Designing a minibinder against a Saprospiraceae NUDIX protein

A tryptophan, followed along its loop by two prolines and a lysine, is the most distinctive residue of this site on a NUDIX domain-containing protein from a Saprospiraceae bacterium. The binder is a helical protein of 91 residues. All structures and binding effects described here are predicted by computation, and none is measured.

Target sequence: MKSSAGIILIRREGATLQILLGHMGGPFWTRKDQHAWTIPKGEFDLDNEIPEDAARREFLEETGMEIREELIALTPFTKNNKRHYFFFLEKNVDPDQLFSNSFELEWPPKSGKLSAFPEIDRFAWFDLSEAEEKLVKGQAPVFKLVLSHL

Starting binder: HLSEDERDPRREIERPMEQLRKIREKFQRESGGKGLPSPSIMRALEPVLELVGMSPEYVAQQLRSGVSFQEFLKELEEAFEKQMKVNEKYQ

The predicted pose of the binder on its target:
């Protein structure tokens, strides 16, 4: 069973809470919106890396921003045969200052061109009430967990 | 009762792949994987092309240049599989 770790940024806008999500990039996701947004996260080897370190590393790779603050660990959960280690932090960031690493794909097919696509092509803040329709379904347990810490 | 949202969290990224596989299989059955695709195959392909922002004219140009439709579909499927592998960490 694989392990993954990620960092959830939240911010408070008056009485509402917002969560930072990133839109998955590449030609098969660019035009999709529902369940096309992710918390920055990635897979890691639990034998060689602790979850918090993996979460910080993946956040840096996928946003270009290093998180140095103390993090709050959420209860790990299993979904889709994967163990998820999420951490969260209240921190306001400008989504337009975040830039993801890229992957390469020959695109269009048969073109001979290797095109680079960001793994996350844009970032946005969502009210928690809206985020469930945006977030990839495998990450849905995070909402209950974040709320339980507030 | 569990919500229908819990059935298959990969559905958003797997459905176009299933569509492509069905198109390739139909093309294999209609023509043995040779020649030009029928209008019904091209109509079935249009939603996938729209999803990825690829013009039908690009496909037509590849076919005119001698790329087989079967090979074009295999390359498109391979591109989708590679992207799914990249996005697997988010599932």
């Amino acid at each position: 069973m694989k392990s993954s770790a990620g960092i959830i940024l939240i911010r408070r806008e008056g009485a509402t809470l917002q969560i930072l999500l990133g839109h998955m990039g590449g030609p098969f996701w660019t035009r999709k919106d529902q369940h096309a947004w992710t918390i920055p996260k990635g897979e890691f080897d639990l034998d060689n890396e602790i979850p918090e370190d993996a979460a910080r590393r993946e956040f840096l790779e996928e946003t270009g921003m290093e998180i140095r603050e103390e993090l709050i660990a959420l209860t790990p959960f299993t979904k889709n045969n994967k163990r998820h280690y999420f951490f969260f932090l209240e921190k306001n960031v400008d989504p337009d200052q975040l830039f993801s690493n890229s992957f390469e794909l020959e695109w269009p097919p048969k073109s001979g061109k290797l095109s680079a696509f960001p793994e996350i092509d844009r970032f946005a803040w969502f009210d928690l009430s809206e985020a469930e329709e945006k977030l990839v379904k495998g990450q849905a347990p995070v909402f209950k967990l974040v709320l339980s810490h507030l | 009762h569990l919500s229908e949202d819990e059935r298959d969290p990969r559905r958003e990224i797997e459905r176009p792949m299933e569509q492509l596989r069905k198109i390739r299989e139909k093309f294999q059955r209609e023509s043995g994987g040779k020649g030009l695709p029928s209008p019904s195959i091209m109509r079935a392909l249009e939603p996938v092309l729209e999803l990825v922002g690829m013009s039908p004219e690009y496909v037509a140009q590849q076919l005119r240049s001698g790329v087989s439709f079967q090979e074009f579909l295999k390359e498109l499927e391979e591109a989708f599989e590679k992207q799914m592998k990249v996005n697997e960490k988010y599932q």

That tryptophan is the target's Trp107. The site also includes an aromatic pair, Phe28 and Trp29, and an acidic cluster of Glu58, Glu62 and Glu119. The binder's fourth helix runs past all these features. Each variant mutates the baseline, the best binder so far, and is compared with it.

The first variant combines Val52 to Leu, Lys82 to Arg and Asn87 to His. The modelled interface is about as good as before, so the baseline stays. Leu52 keeps valine's partners, the target's Pro27, Phe28 and Trp107. In helix 4, Arg82 loses a hydrogen bond to the target's Glu104 backbone, while His87 trades one with Trp29 for one with the Glu119 backbone and adds packing.

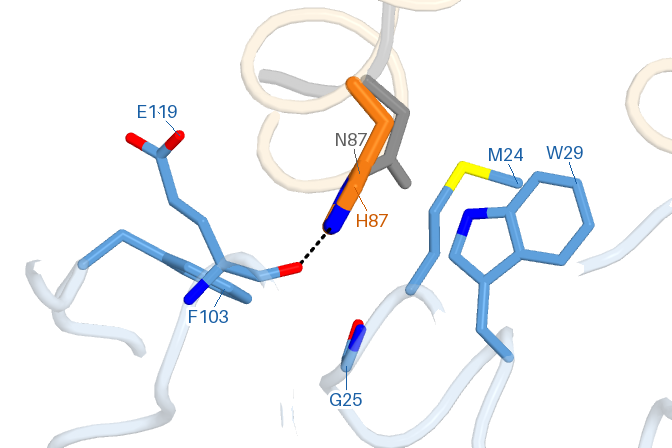
Asn87 to His near the target's Met24, Trp29, Phe103 and Glu119, with the old side chain gray, the new one orange and target residues blue. Dashes in these pictures mark polar contacts in a single prediction; the text counts only contacts that most of the models share.

Leu51 to Glu, Glu75 to Asp and Tyr90 to Phe together improve the modelled interface and enter the baseline. Glu51, in helix 2, turns a packing contact with the target's Lys32 into a salt bridge, and Asp75 forms another with Lys110. Phe90 gives up tyrosine's hydrogen bonds to the target's Glu62 and Glu119 but still lies against Met24, Thr38, Lys41 and Ile120. Pairing acids with target lysines plausibly helps, though no mutation is isolated.

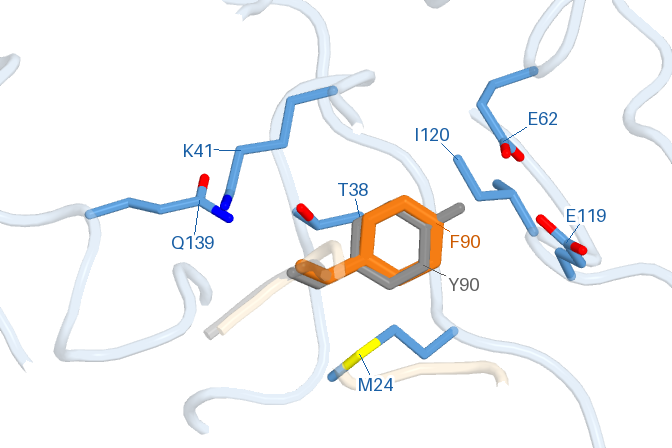
Tyr90 to Phe among the target's Met24, Thr38, Lys41, Glu62, Glu119 and Ile120.

With Asp8 to Glu, Gly53 to Arg and Phe72 to Val, the binder is much less likely to bind, by the model. Position 8 hardly reaches the target either way. Arg53 brings a positive loop residue close to the target's Arg31, and Val72, in helix 4, loses phenylalanine's contact with Pro109. Repulsion and lost packing could both contribute.

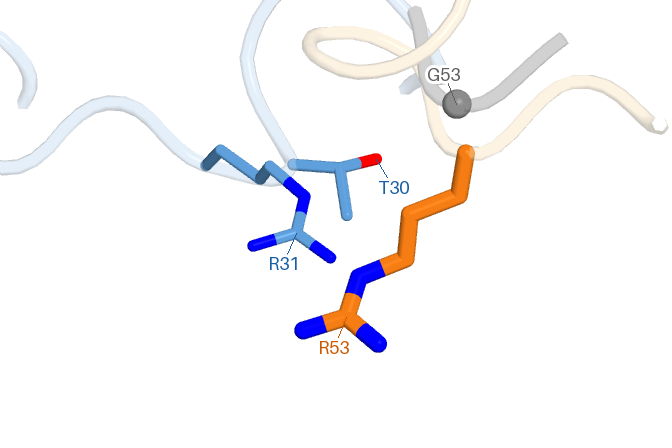
Gly53 to Arg beside the target's Thr30 and Arg31.

Glu12 to Ile, Asp75 to Leu and Gln83 to Met leave expected affinity about level, and the baseline stands. Ile12, in helix 1, finds the target's Phe28. Leu75 still touches Lys110 without the salt bridge, and Met83 exchanges a hydrogen bond to the target's Gly25 backbone and aromatic contacts for Pro27 and Leu105. New nonpolar contacts may offset the polar losses.

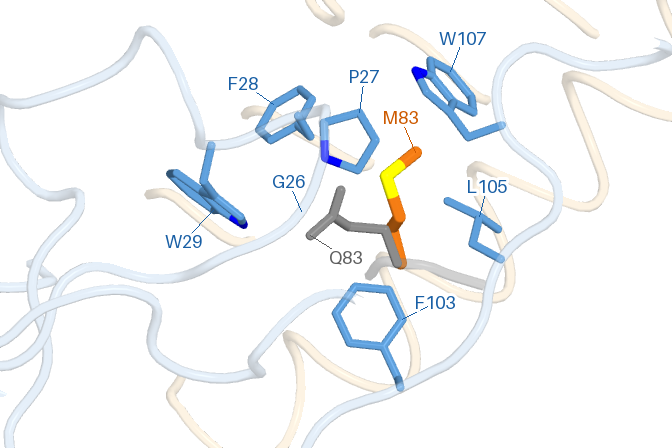
Gln83 to Met near the target's Pro27, Phe28, Trp29 and Leu105.

The next variant carries Phe72 to Tyr, Phe80 to Ile and Phe90 to Asp, all in helix 4. The modelled interface deteriorates sharply. Tyr72 still meets the target's Pro109, but Ile80 loses Phe28. Asp90 replaces a well-packed ring with a negative charge beside the target's acidic cluster, a likely source of repulsion.

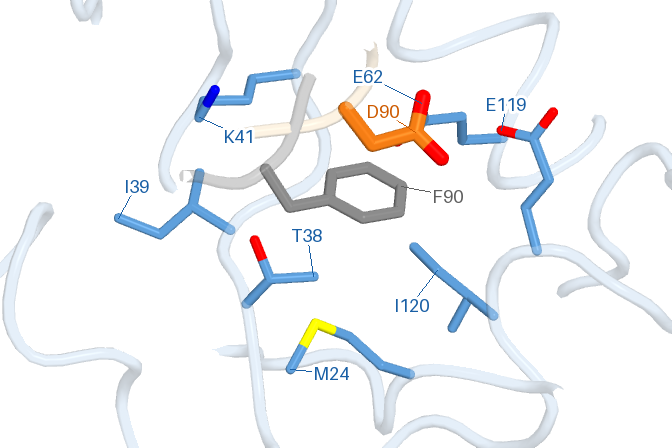
Phe90 to Asp near the target's Met24, Lys41, Glu62 and Glu119.

Glu12 to Lys, Pro16 to Glu and Glu88 to Asp make little difference to predicted binding and are not kept. Position 12 only grazes the target before and after, and Glu16 gives up proline's contact with the target's Phe28. Asp88 avoids the like charge of Glu43 and retains a backbone hydrogen bond to the target's Lys82, a bond that needs no particular side chain.

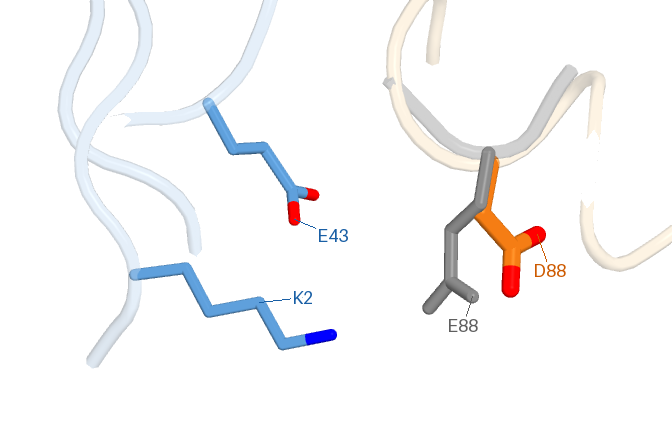
Glu88 to Asp near the target's Lys2 and Glu43.

Glu50 to Gly, Gln62 to Phe and Asn87 to Phe are jointly expected to enhance affinity, and this becomes the baseline. Gly50 loses a backbone hydrogen bond to the target's Arg31. In helix 3, Phe62 rests on the target's Lys110 and Ser111, where glutamine scarcely reached. Phe87 stays against Trp29 without asparagine's hydrogen bond, and the binder's Glu12 gains a salt bridge to Lys32. The added aromatic surface may help, but the credit cannot be divided.

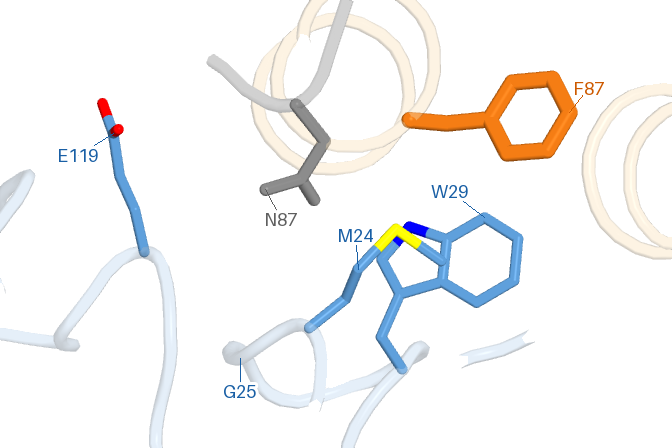
Asn87 to Phe beside the target's Met24, Trp29 and Glu119.

After Pro9 to Thr, Asp75 to Asn and Phe87 to Leu, the binder is about as likely to bind, by the model, so the baseline holds. Thr9, in helix 1, loosens contact with the target's Trp29 and His35. Asn75 swaps the Lys110 salt bridge for a hydrogen bond to its backbone and sheds a like charge near Glu106. Leu87 covers the target's Met24 and Trp29, suggesting that a ring is optional here.

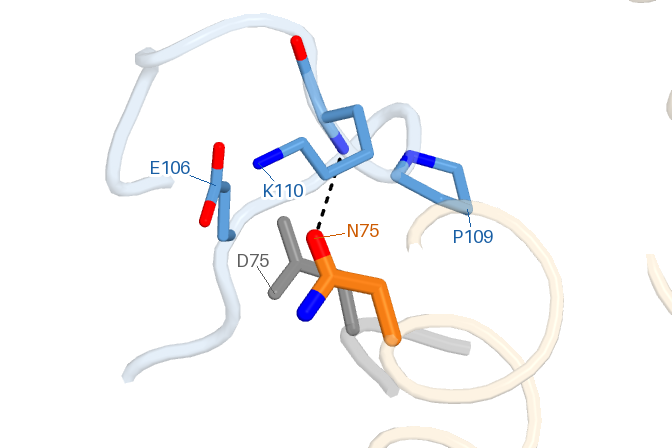
Asp75 to Asn near the target's Glu106, Pro109 and Lys110.

Val52 to Trp, Phe87 to His and Lys89 to Ser are expected to reduce affinity greatly. Trp52 loses the target's Pro27, while His87, tolerated earlier, adds contacts. Ser89, near the end of helix 4, keeps its backbone hydrogen bonds but cannot replace lysine's salt bridges to the acidic cluster. That missing charge is a plausible cause.

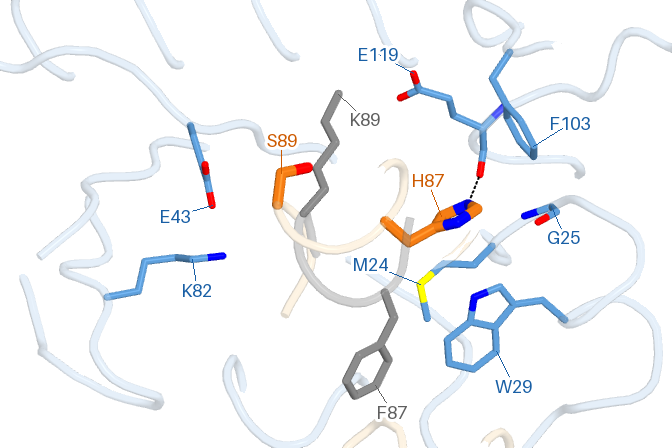
Lys89 to Ser and Phe87 to His near the target's Trp29, Glu43, Lys82 and Glu119.

When Ile13 to Tyr accompanies Tyr58 to Phe and Phe72 to Ile, the modelled interface deteriorates badly. Tyr13 keeps isoleucine's contacts with the target's Phe28 and Trp29. Phe58, in helix 3, comes away from the target's Pro108, and Ile72 from Pro109. Rings often stack well on proline, so uncovering this loop may be costly.

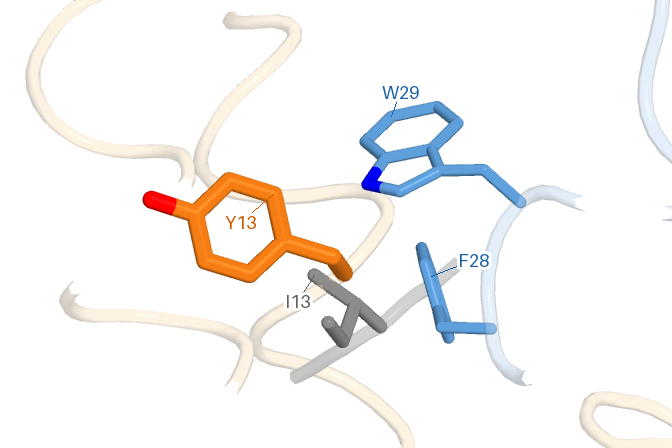
Ile13 to Tyr beside the target's Phe28 and Trp29.

Glu12 to Lys, Glu51 to Gln and Phe72 to Val make binding far less likely, by the model. No reliable placement of the binder emerges, so there are no new contacts to read. Both glutamates had paired with the target's Lys32, and Phe72 had covered Pro109. Lys12 was tolerated earlier, but before position 12 had that salt bridge.

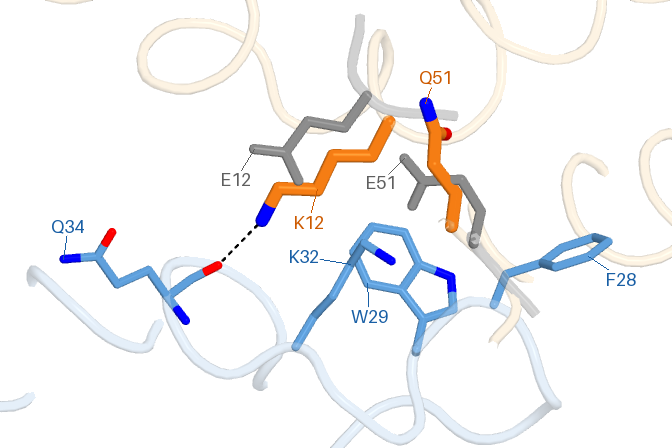
Glu51 to Gln and Glu12 to Lys, with the target's Phe28, Trp29 and Lys32.

Another variant has Arg7 to Glu, Glu71 to Arg and Lys89 to Arg, and its expected affinity falls steeply. Glu7, in a loop, loses a backbone hydrogen bond to the target's Lys137. Arg71, in helix 4, turns a salt bridge with Lys110 into likely repulsion. Arg89 still pairs with the acidic cluster but loses backbone hydrogen bonds to the target's Lys41 and Lys82.

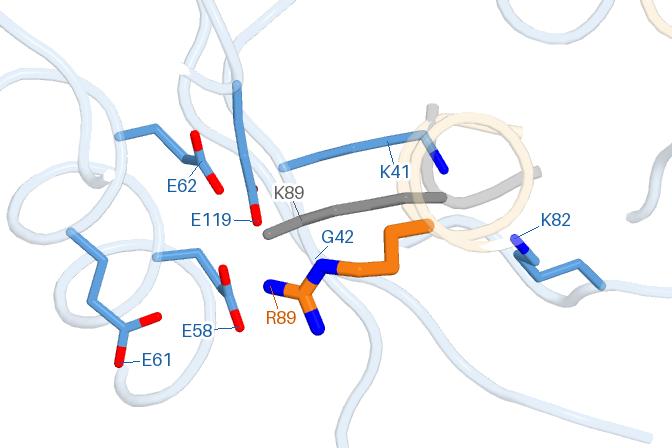
Lys89 to Arg among the target's Lys41, Glu58, Glu62, Lys82 and Glu119.

Asp75 to Tyr, Leu76 to Phe and Phe87 to Tyr bring a large deterioration in the modelled interface. Tyr87 still lies on the target's Trp29. Tyr75 drops the Lys110 salt bridge, although earlier variants tolerated that loss. Phe76 leaves the target's Trp107 and Pro109 for Phe28, suggesting that it fits leucine's place poorly.

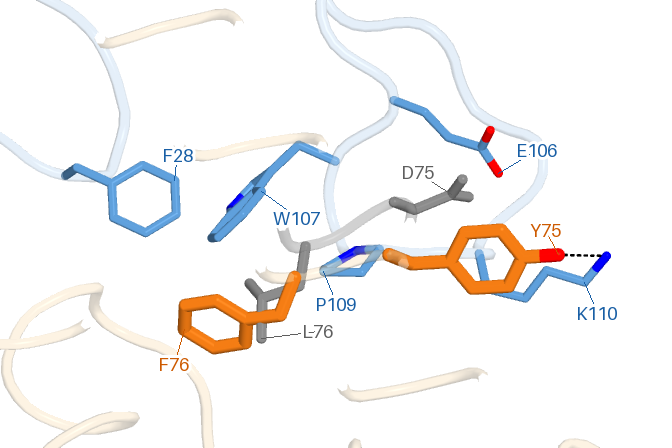
Asp75 to Tyr and Leu76 to Phe near the target's Phe28, Trp107, Pro109 and Lys110.

With Glu51 to Gly, Lys89 to Arg and Phe90 to Tyr, a large reduction in affinity is expected. Gly51 gives up the target's Phe28 and the Lys32 salt bridge. Arg89 now keeps its backbone hydrogen bonds but misses the acidic cluster. Tyr90 hydrogen bonds to the target's Glu119 yet no longer rests on Lys41, Glu62 or Ile120.

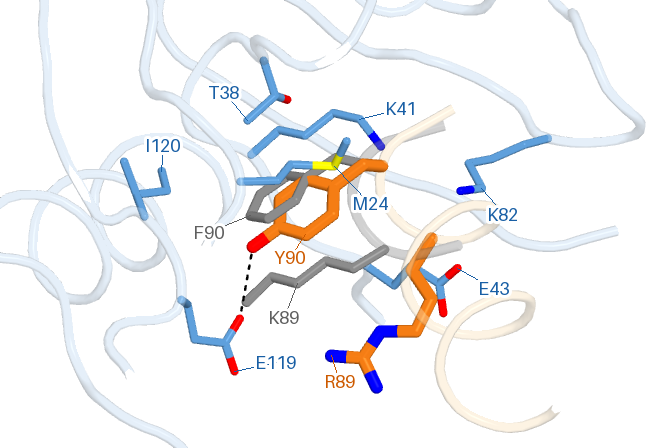
Phe90 to Tyr and Lys89 to Arg near the target's Met24, Lys41, Glu119 and Ile120.

Glu12 to Asp, Gly35 to Pro and Lys89 to Arg leave the binder much less likely to bind, by the model. Asp12 loses the salt bridge to the target's Lys32, and Arg89 the one to Glu58. Arginine has never reproduced all of lysine's contacts here, perhaps because its broad tip fits poorly. Loop position 35 makes no lasting target contact, so contacts cannot explain any effect of the proline.

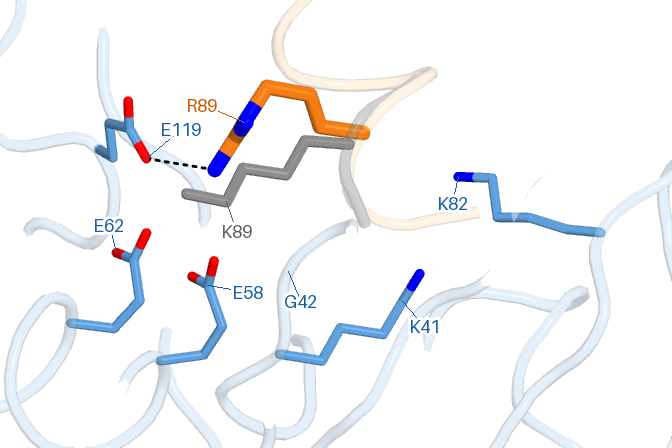
Lys89 to Arg near the target's Glu58, Glu62 and Glu119.

Next come Arg7 to Asn, Leu76 to Ser and Lys82 to Tyr, and the modelled interface deteriorates markedly. Asn7 retains the backbone hydrogen bond to the target's Lys137 but loses Gln34. Small, polar Ser76 leaves the target's Trp107 and only brushes Pro109, while Tyr82 loses the Glu104 hydrogen bond and most contact with Phe103. Thinner cover along this stretch probably matters.

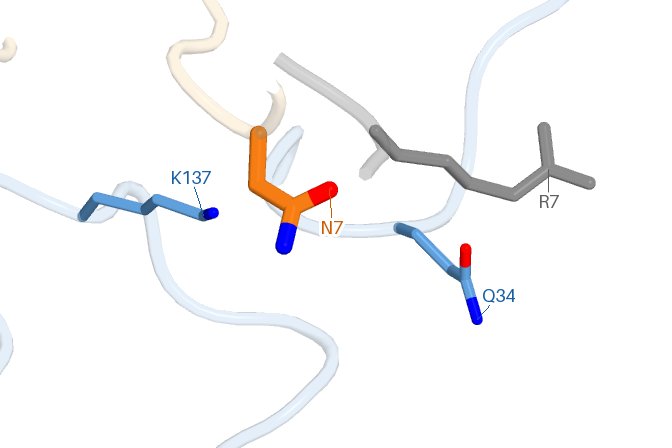
Arg7 to Asn beside the target's Gln34 and Lys137.

Pro9 to Leu, Phe80 to Ile and Val86 to Trp are expected to reduce affinity severely. The model cannot position this binder with confidence, so explanations are tentative. Pro9 had touched the target's Trp29 and His35, and Phe80 its Phe28. Val86, in helix 4, had nestled against the target's Met24, Trp29 and Phe103, where tryptophan may be too bulky.

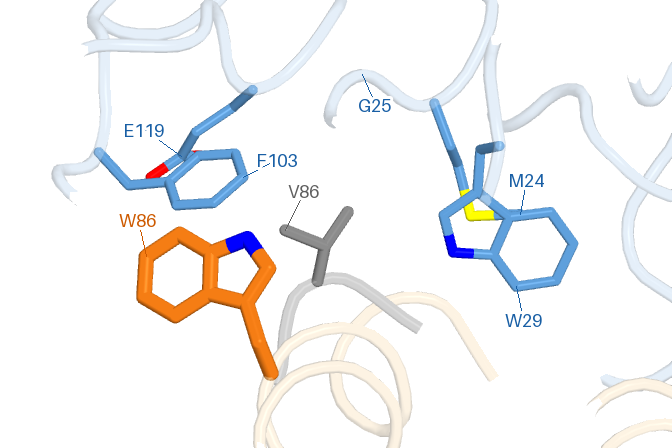
Val86 to Trp, with the target's Met24, Trp29 and Phe103.

The best design overall, with a confidently modelled interface, differs from the start by Glu50 to Gly, Leu51 to Glu, Gln62 to Phe, Glu75 to Asp, Asn87 to Phe and Tyr90 to Phe.

Final binder: HLSEDERDPRREIERPMEQLRKIREKFQRESGGKGLPSPSIMRALEPVLGEVGMSPEYVAQFLRSGVSFQEFLKDLEEAFEKQMKVFEKFQ

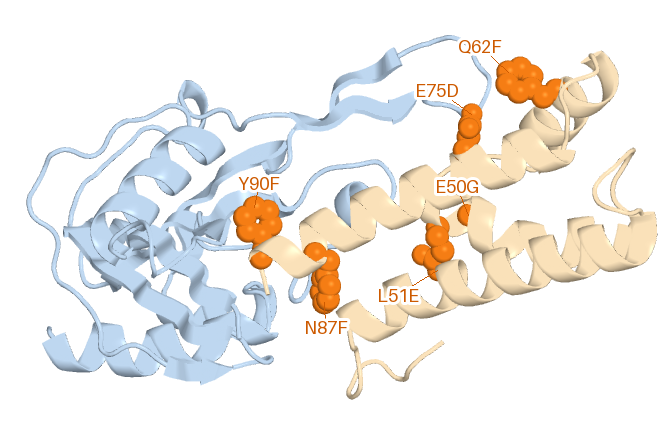
The final complex, with the target pale blue, the binder pale orange and side chains that differ from the start as orange spheres.

Because mutations came in groups, each preference is an inference. The predictions favor nonpolar cover for the target's loop from Trp107 to Pro109, supplied by the binder's Tyr58, Phe72 and Leu76, with Phe62 beside Lys110. Against the target's Phe28 and Trp29, they favor Phe80, compact side chains at 52 and 86, and phenylalanine or leucine at 87. Helix 4 does best ending with Lys89 in the acidic cluster and Phe90 against the target's Met24 and Ile120. Acids at binder positions 51 and 71 suit the target's Lys32 and Lys110, while 75 also accepts asparagine or leucine.

The predictions disfavor valine or isoleucine at binder position 72, isoleucine at 80, serine or phenylalanine at 76, and serine or even arginine at 89. They also argue against placing an acid at 90, beside the target's glutamates, or an arginine next to its Arg31 or Lys110.